The target was a bacterial HIT domain-containing protein.

Target sequence: MNKILYSPWRLKYILSKKKKECIFCIRPSAKNDEKHFILYRSKFSFVILNMFPYNNGHLMVVPFKHVAGLNDLSKEEIDDLFETVQLCEKVITNNYHPDGINIGMNLGKAAGAGIDEHLHVHLVPRWNGDTNFMTATGSTRVIPESFETAYQQLKEQFDSEQVKK

Starting minibinder: QEKFEGFPDERTRMMFIWEEFQEYALLLILLEEKGEFNKEEVREMAKEIIELFRKKYGLDPYHVKLLENFFEKILNQ

A model of the two together, with the target as the first chain:
Amino acid sequence: MNKILYSPWRLKYILSKKKKECIFCIRPSAKNDEKHFILYRSKFSFVILNMFPYNNGHLMVVPFKHVAGLNDLSKEEIDDLFETVQLCEKVITNNYHPDGINIGMNLGKAAGAGIDEHLHVHLVPRWNGDTNFMTATGSTRVIPESFETAYQQLKEQFDSEQVKK
Amino acid sequence: QEKFEGFPDERTRMMFIWEEFQEYALLLILLEEKGEFNKEEVREMAKEIIELFRKKYGLDPYHVKLLENFFEKILNQ
């Protein structure tokens, strides 16, 4: 632990580690769920808050198992995954009151998956007219100052639902 | 032409860039939590990654600052 990395290879080290390790596999070992934006843990899956500054309430449901497709999950794992998706829909609806929710998966790089080796389900709340977030002037929304507040509010709702189980 | 590097629009491109950066940022936080690096070390590693992103994706100073502020926030959380 006390060894200090003085090498000019720090960037090379982290790039190599990122390529060798799946961040969805190693995040559940975190000691502090809040620091890793983990909102909920079911038997076979976990829920994380995506920190994209142009869309509040973007959740991801991620199986603990490192698989690229639905056919690699058992019936029990699929049931748990989509029960967790149902819970996320409820939490999003109660906290954000969106006009709709896009729920889906991007299987494979051609479908737009950023991480194509580890399956994850996106839930993205939508509001009528929200497609105009970016303009030709590059008018970029500031990262919401309320991210910590959003995490805490969502966490409270997930915790409340977990007690009811 | 690779105006958006194969993405349909700039919003989608920025989503991908942010998701990729989040992965590095959270990995750095995990390494700090495990004691492999201290806070100062991971802060410097994040600066190196942000510079790589600036060059690779052509990020302007505003977006570089957003990435810096984001990492600092989660590091000190």

Every structure and binding outcome described here was computed, and none was measured.

The first variant combined I29L and K73Y. In the binder's first helix, I29 lay against target K35 and H36; in its third, K73 formed a salt bridge with target E148. With these substitutions, predicted binding was greatly enhanced, and the variant became the working design. L29 kept the same partners, while Y73 rested against target F37 and F147 and hydrogen-bonded to the E148 backbone. An aromatic ring probably suited this patch better than lysine, although neither substitution was tested alone.

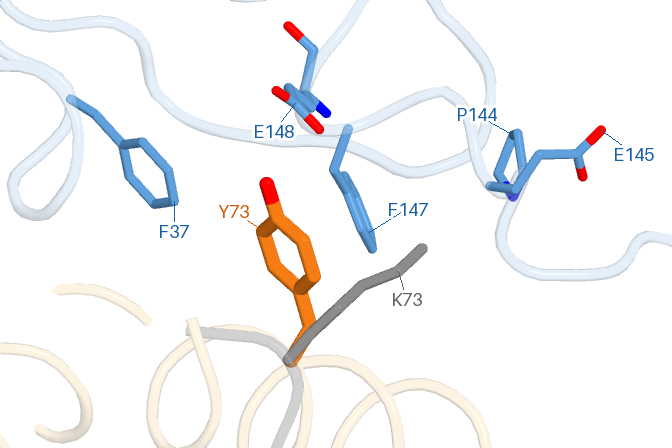
K73Y near target F37, F147 and E148, with the old side chain gray, the new one orange and target residues blue. Only one of the repeated predictions is pictured each time, with dashes for its possible hydrogen bonds; the text follows the consensus of the predictions, so the two can differ.

Next came Q22F and Y62Q. Q22, in the first helix, hydrogen-bonded to target N50 and the L49 and M51 backbone; Y62, in the third, bonded to the backbone of target R141 and V142. Should this pair be adopted, the models indicated, the target would be held far more weakly. F22 met target F37, L49, N50 and M60, and Q62 touched only target T140. The loss of hydrogen bonds at both positions was a likely cause.

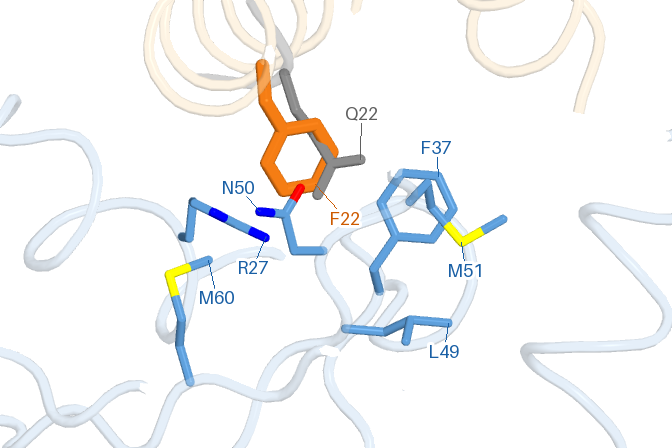
Q22F among target F37, L49, N50, M51 and M60.

F37Y and M45I altered a binder loop residue touching target M1, I4 and Y13, and a second-helix residue touching target R10 and I14. The thing to know about this pair was that it weakened the predicted interaction. Y37 contacted target R10 and Y13 but left M1 and I4, while I45 kept methionine's partners. An added hydroxyl or a stiffer, branched side chain may have fitted this surface less well.

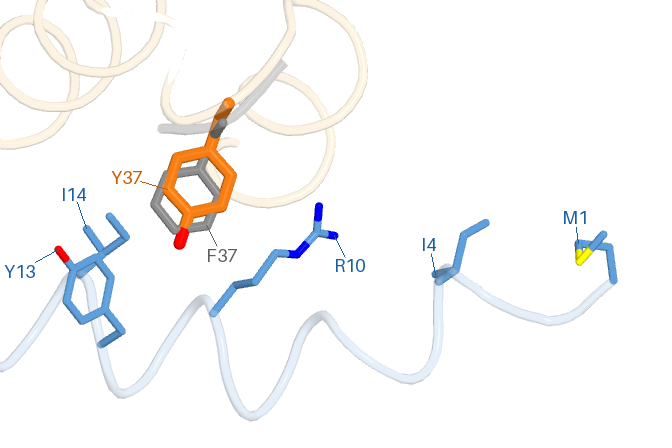
F37Y beside target M1, I4, R10 and Y13.

Another variant carried E23W and E41D. E23, in the first helix, formed a salt bridge with target K18 and lay against target I23 and I115; E41, in the second, had no lasting contact. By prediction, the pair left the binder gripping much less tightly. W23 kept the same neighbours and D41 grazed target R10. Tryptophan could not pair with the lysine's charge, which plausibly contributed.

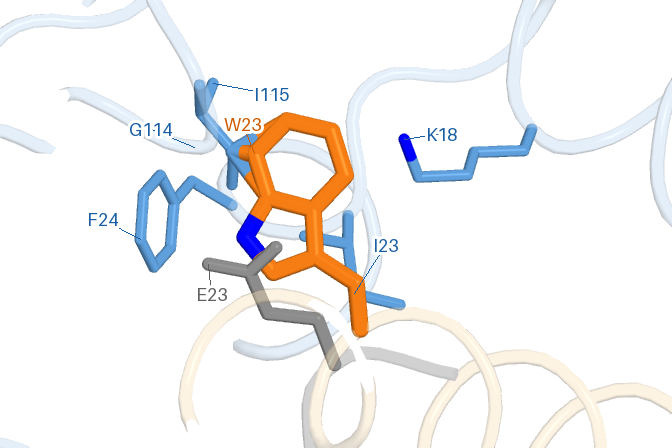
E23W beside target K18, I23 and I115.

E19Y was examined with E23D. In the first helix, E19 touched target N50 and M60, and E23 paired with target K18. Computed binding was diminished. Y19 reached target N50, F52 and H58, hydrogen-bonding to the histidine. D23 still touched K18 but lost the salt bridge and both isoleucine contacts, suggesting that length mattered here as well as charge.

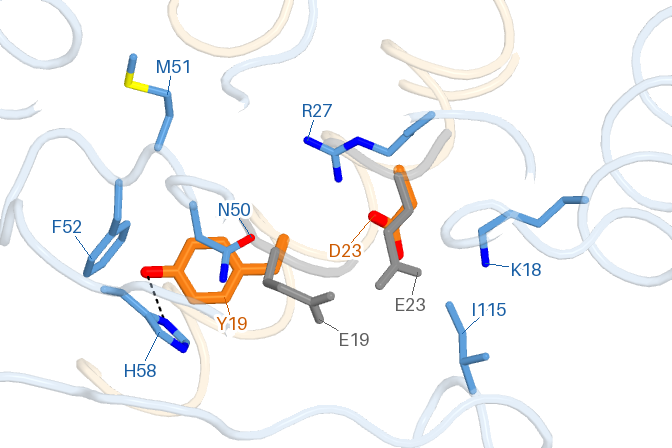
E19Y and E23D near target K18, N50, F52, H58 and I115.

L30M and F70L replaced a first-helix leucine against target I26 and H36, and a third-helix phenylalanine against target F37, M51 and F147. In their presence, predicted binding appeared essentially unaffected, and the working design was retained. M30 kept both partners, and L70 gave up only target F37. Both positions apparently tolerated another hydrophobic residue.

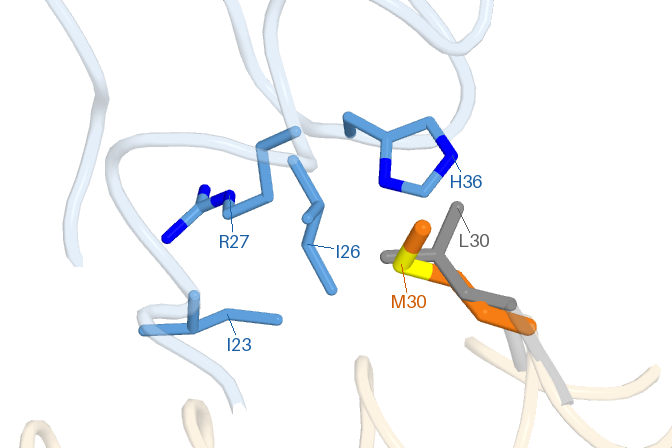
L30M beside target I26 and H36.

T12W and L30Y both fell in the first helix, where T12 brushed target R126 and L30 met target I26 and H36. Were they adopted, the target was expected to be held about equally tightly, so neither was carried forward. W12 spread over target N102, V124 and R126, while Y30 kept only I26. The gain and loss may have cancelled, or both may have mattered little.

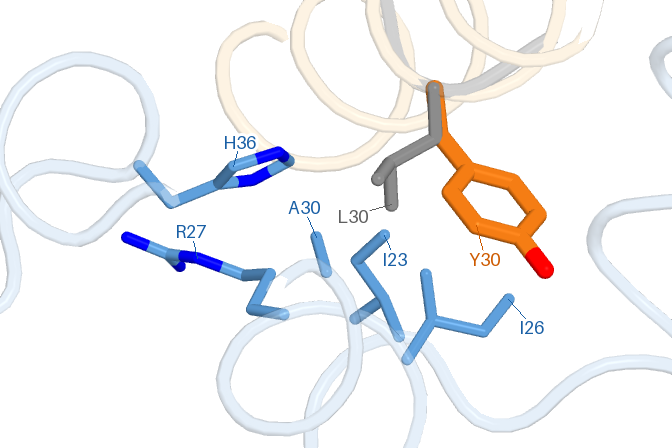
L30Y near target I26, R27 and H36.

E41K and E44D changed the second helix, where E41 made no persistent contact and E44 only skimmed target R10. The pair left the modelled interaction much as it was and was set aside. Neither new residue engaged the target consistently, which probably explained why even a charge reversal was tolerated.

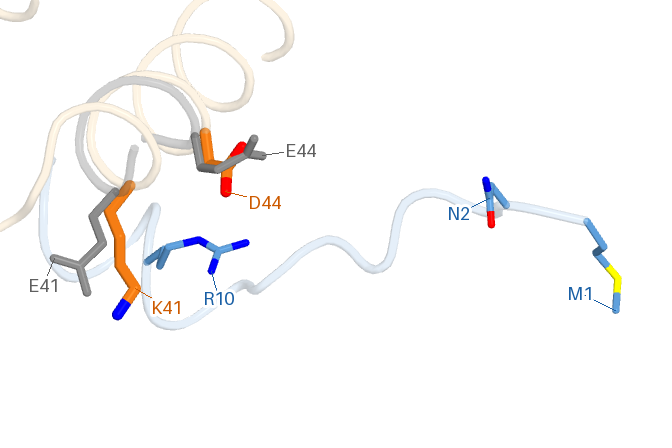
E44D and E41K near target M1, N2 and R10.

F16R was paired with L66D. F16, in the first helix, had no regular partner, and L66, in the third, lightly touched target P53, Y54 and V142. The substitutions left the binder attached more tightly in the predictions, and the variant became the working design. R16 grazed target N106 and G112. D66 lay against target Y54 and hydrogen-bonded to it, as binder H63 ceased to do, while binder W18 gained target Y54 and F147. A carboxylate plausibly suited the tyrosine hydroxyl better than leucine did, but the two contributions were not separated.

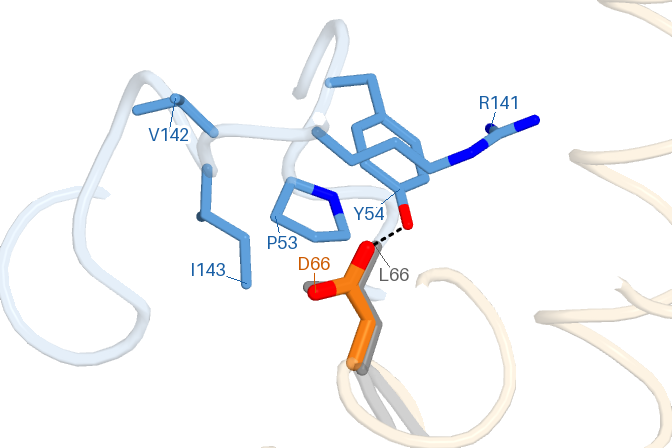
L66D beside target P53, Y54 and V142.

R11Y and L30F were examined in the first helix. R11 formed a salt bridge with target D130 and a hydrogen bond to the target P125 backbone; L30 touched target I26, R27 and H36. Predicted binding was sharply diminished. Y11 shifted to target F52, N55 and F133, hydrogen-bonding to N55, and F30 kept only I26. Since tyrosine at position 30 had been tolerated, the lost arginine seemed the likelier cause.

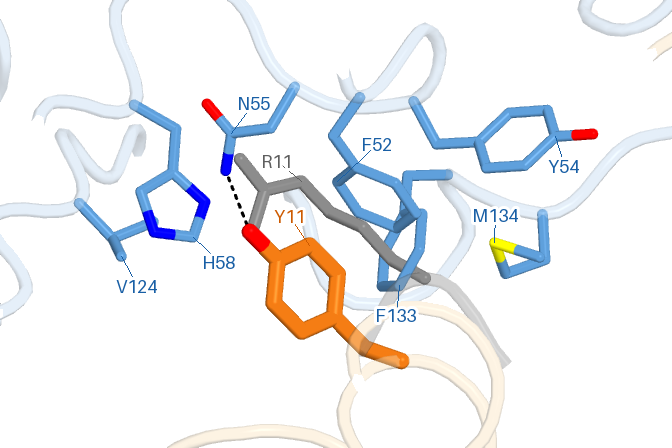
R11Y near target F52, N55 and F133.

R11Y was also combined with E36K, altering both the partner of target D130 and a binder loop residue that hydrogen-bonded to target Y13. In their presence, computed binding appeared greatly reduced. K36 touched Y13 without the bond, and Y11 again settled by target F52 and N55. The repeated result suggested that these contacts could not replace arginine's salt bridge and backbone bond.

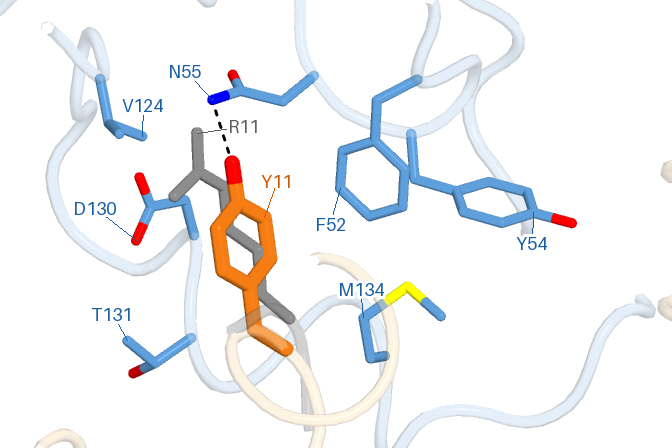
R11Y near target F52, N55 and D130.

E33D and M45S shortened two side chains. E33, in the first helix, hydrogen-bonded to target H36, and M45 covered target R10 and I14. With this pair adopted, the target would be held more weakly, according to the models. D33 scarcely reached H36, while S45 hydrogen-bonded to R10 but left I14. Lost reach at either position could have been responsible.

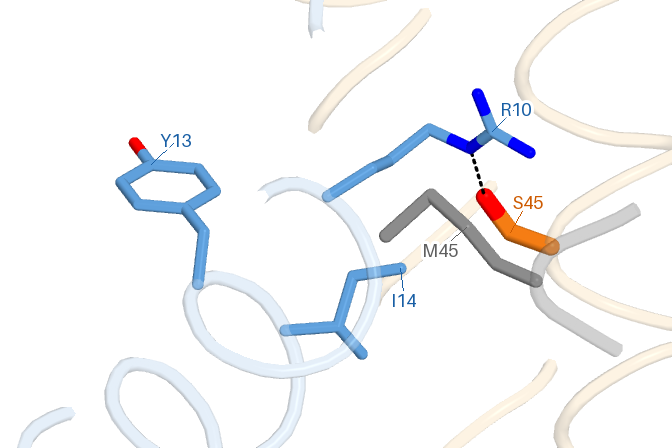
M45S near target R10, Y13 and I14.

E19Y was then joined with Q77D. E19 now only brushed target N50, H58, M60 and H122, while the binder's terminal Q77 lay against target K35 and bonded to its backbone. The pair weakened the predicted interaction. Y19 again hydrogen-bonded to H58, but D77 lost its bond and made only faint contact with K35. Both variants containing Y19 had fared worse, so its new bond seemed to offer too little in return.

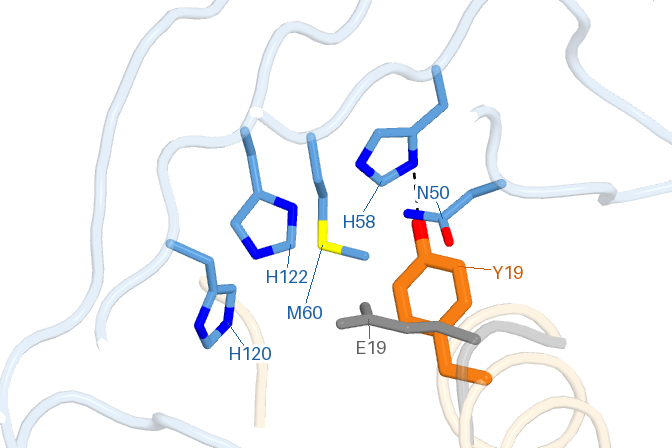
E19Y among target N50, H58, M60 and H122.

W18L and Q22K changed the middle of the first helix. W18 rested on target F52, P53, Y54 and F147, and Q22 met target N50 and M51, bonding to the M51 backbone. Probably, to judge from the predictions, the pair left the binder holding on far less tightly. No reliable bound arrangement emerged, so new contacts could not be assigned. Removing a broad aromatic surface and a backbone-bonding amide together may have undone the interface's centre.

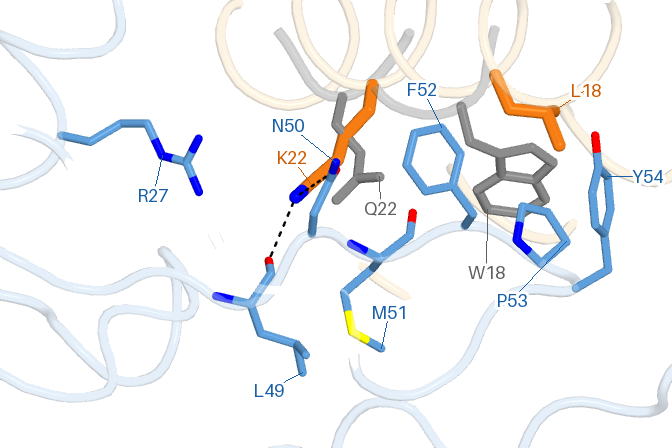
W18L and Q22K near target N50, M51, F52, P53 and Y54.

R16Q was examined with D60E. R16 lay at the fringe of target N106 and G112, and D60, in a binder loop, had no stable partner. Modelled binding was greatly diminished. Q16 grazed the same residues and E60 remained unengaged. Elsewhere, binder W18 lost target F147, but the contacts at the substituted positions did not explain the result.

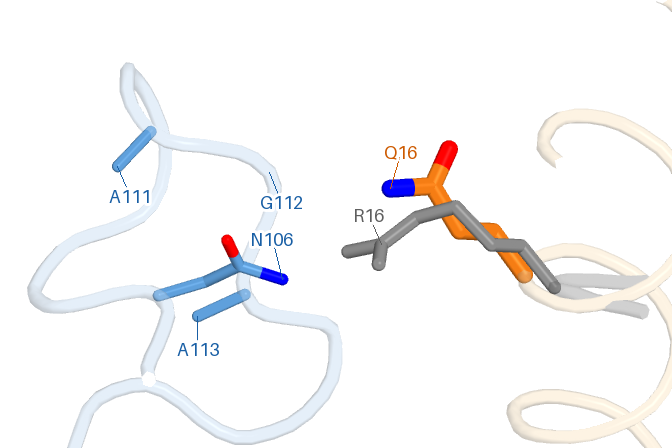
R16Q near target N106 and G112.

E23L and E48Q removed two acids: the partner of target K18, and a second-helix residue against target L11. In their presence, predicted binding appeared much weaker. L23 kept target K18, I23 and I115 as neighbours without the salt bridge, and Q48 only skimmed target I4, S7 and L11. As with tryptophan, hydrophobic contact at position 23 seemed a poor exchange for charge pairing.

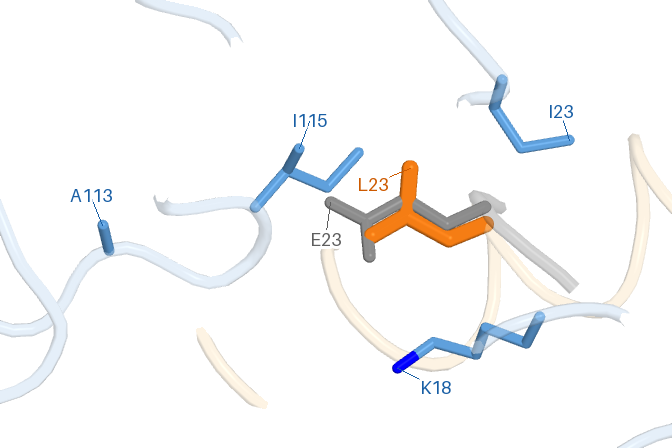
E23L beside target K18, I23 and I115.

E23A was combined with L31W in the first helix, where E23 paired with target K18 and L31 lay against target K17. Should these be adopted, the target was expected to be held far more weakly. A23 hardly reached its former neighbours, although W31 extended over target Y13, I14 and K17. Every replacement of E23 had lost the salt bridge and fared worse, which implicated that bond, though each came with a second substitution.

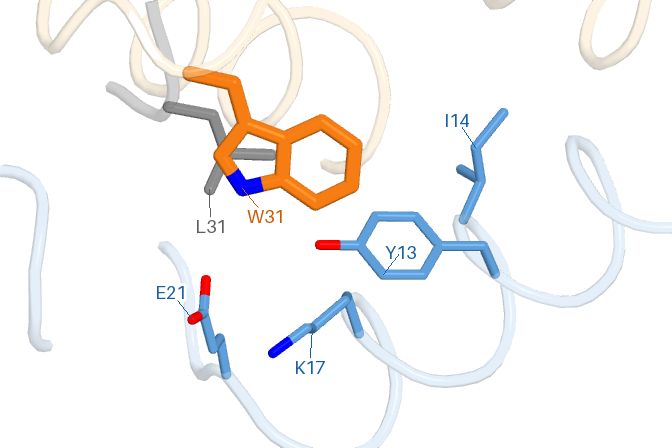
L31W beside target Y13, I14 and K17.

The best design overall carried F16R, I29L, L66D and K73Y. It had a confidently modelled interface and was predicted to bind far better than the starting minibinder.

Final sequence: QEKFEGFPDERTRMMRIWEEFQEYALLLLLLEEKGEFNKEEVREMAKEIIELFRKKYGLDPYHVKDLENFFEYILNQ

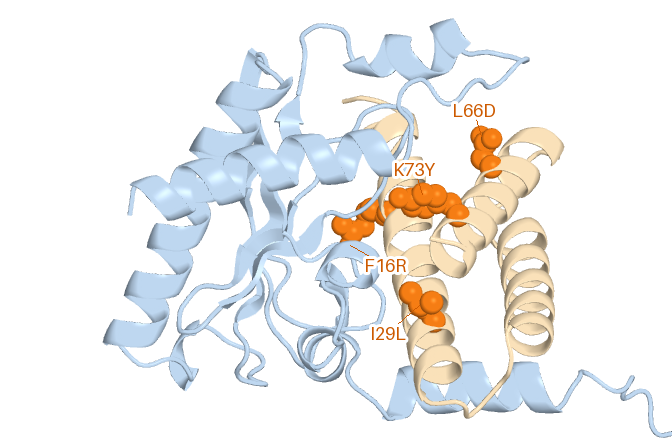
The final complex, with the target pale blue, the binder pale orange and side chains that differ from the start as orange spheres.

For this target, the predictions favored a first helix with arginine at 11 for target D130, tryptophan at 18 over target F52 to Y54, glutamine at 22 for the target M51 backbone, and glutamate at 23, long enough to pair with target K18. In the third helix they favored tyrosine at 73 against target F37 and F147, and aspartate at 66 for target Y54. Arginine at 16 seemed worth keeping, though its role was unexplained, as did glutamate at 33 for target H36 and methionine at 45 against target I14. Binder positions 12, 30, 41, 44 and 70 tolerated some change. The predictions disfavored tyrosine at 19, shortening side chains that reached polar partners, and trading the bonds of R11, Q22 or E23 for hydrophobic bulk. Because substitutions always came in pairs, each of these preferences remained an inference.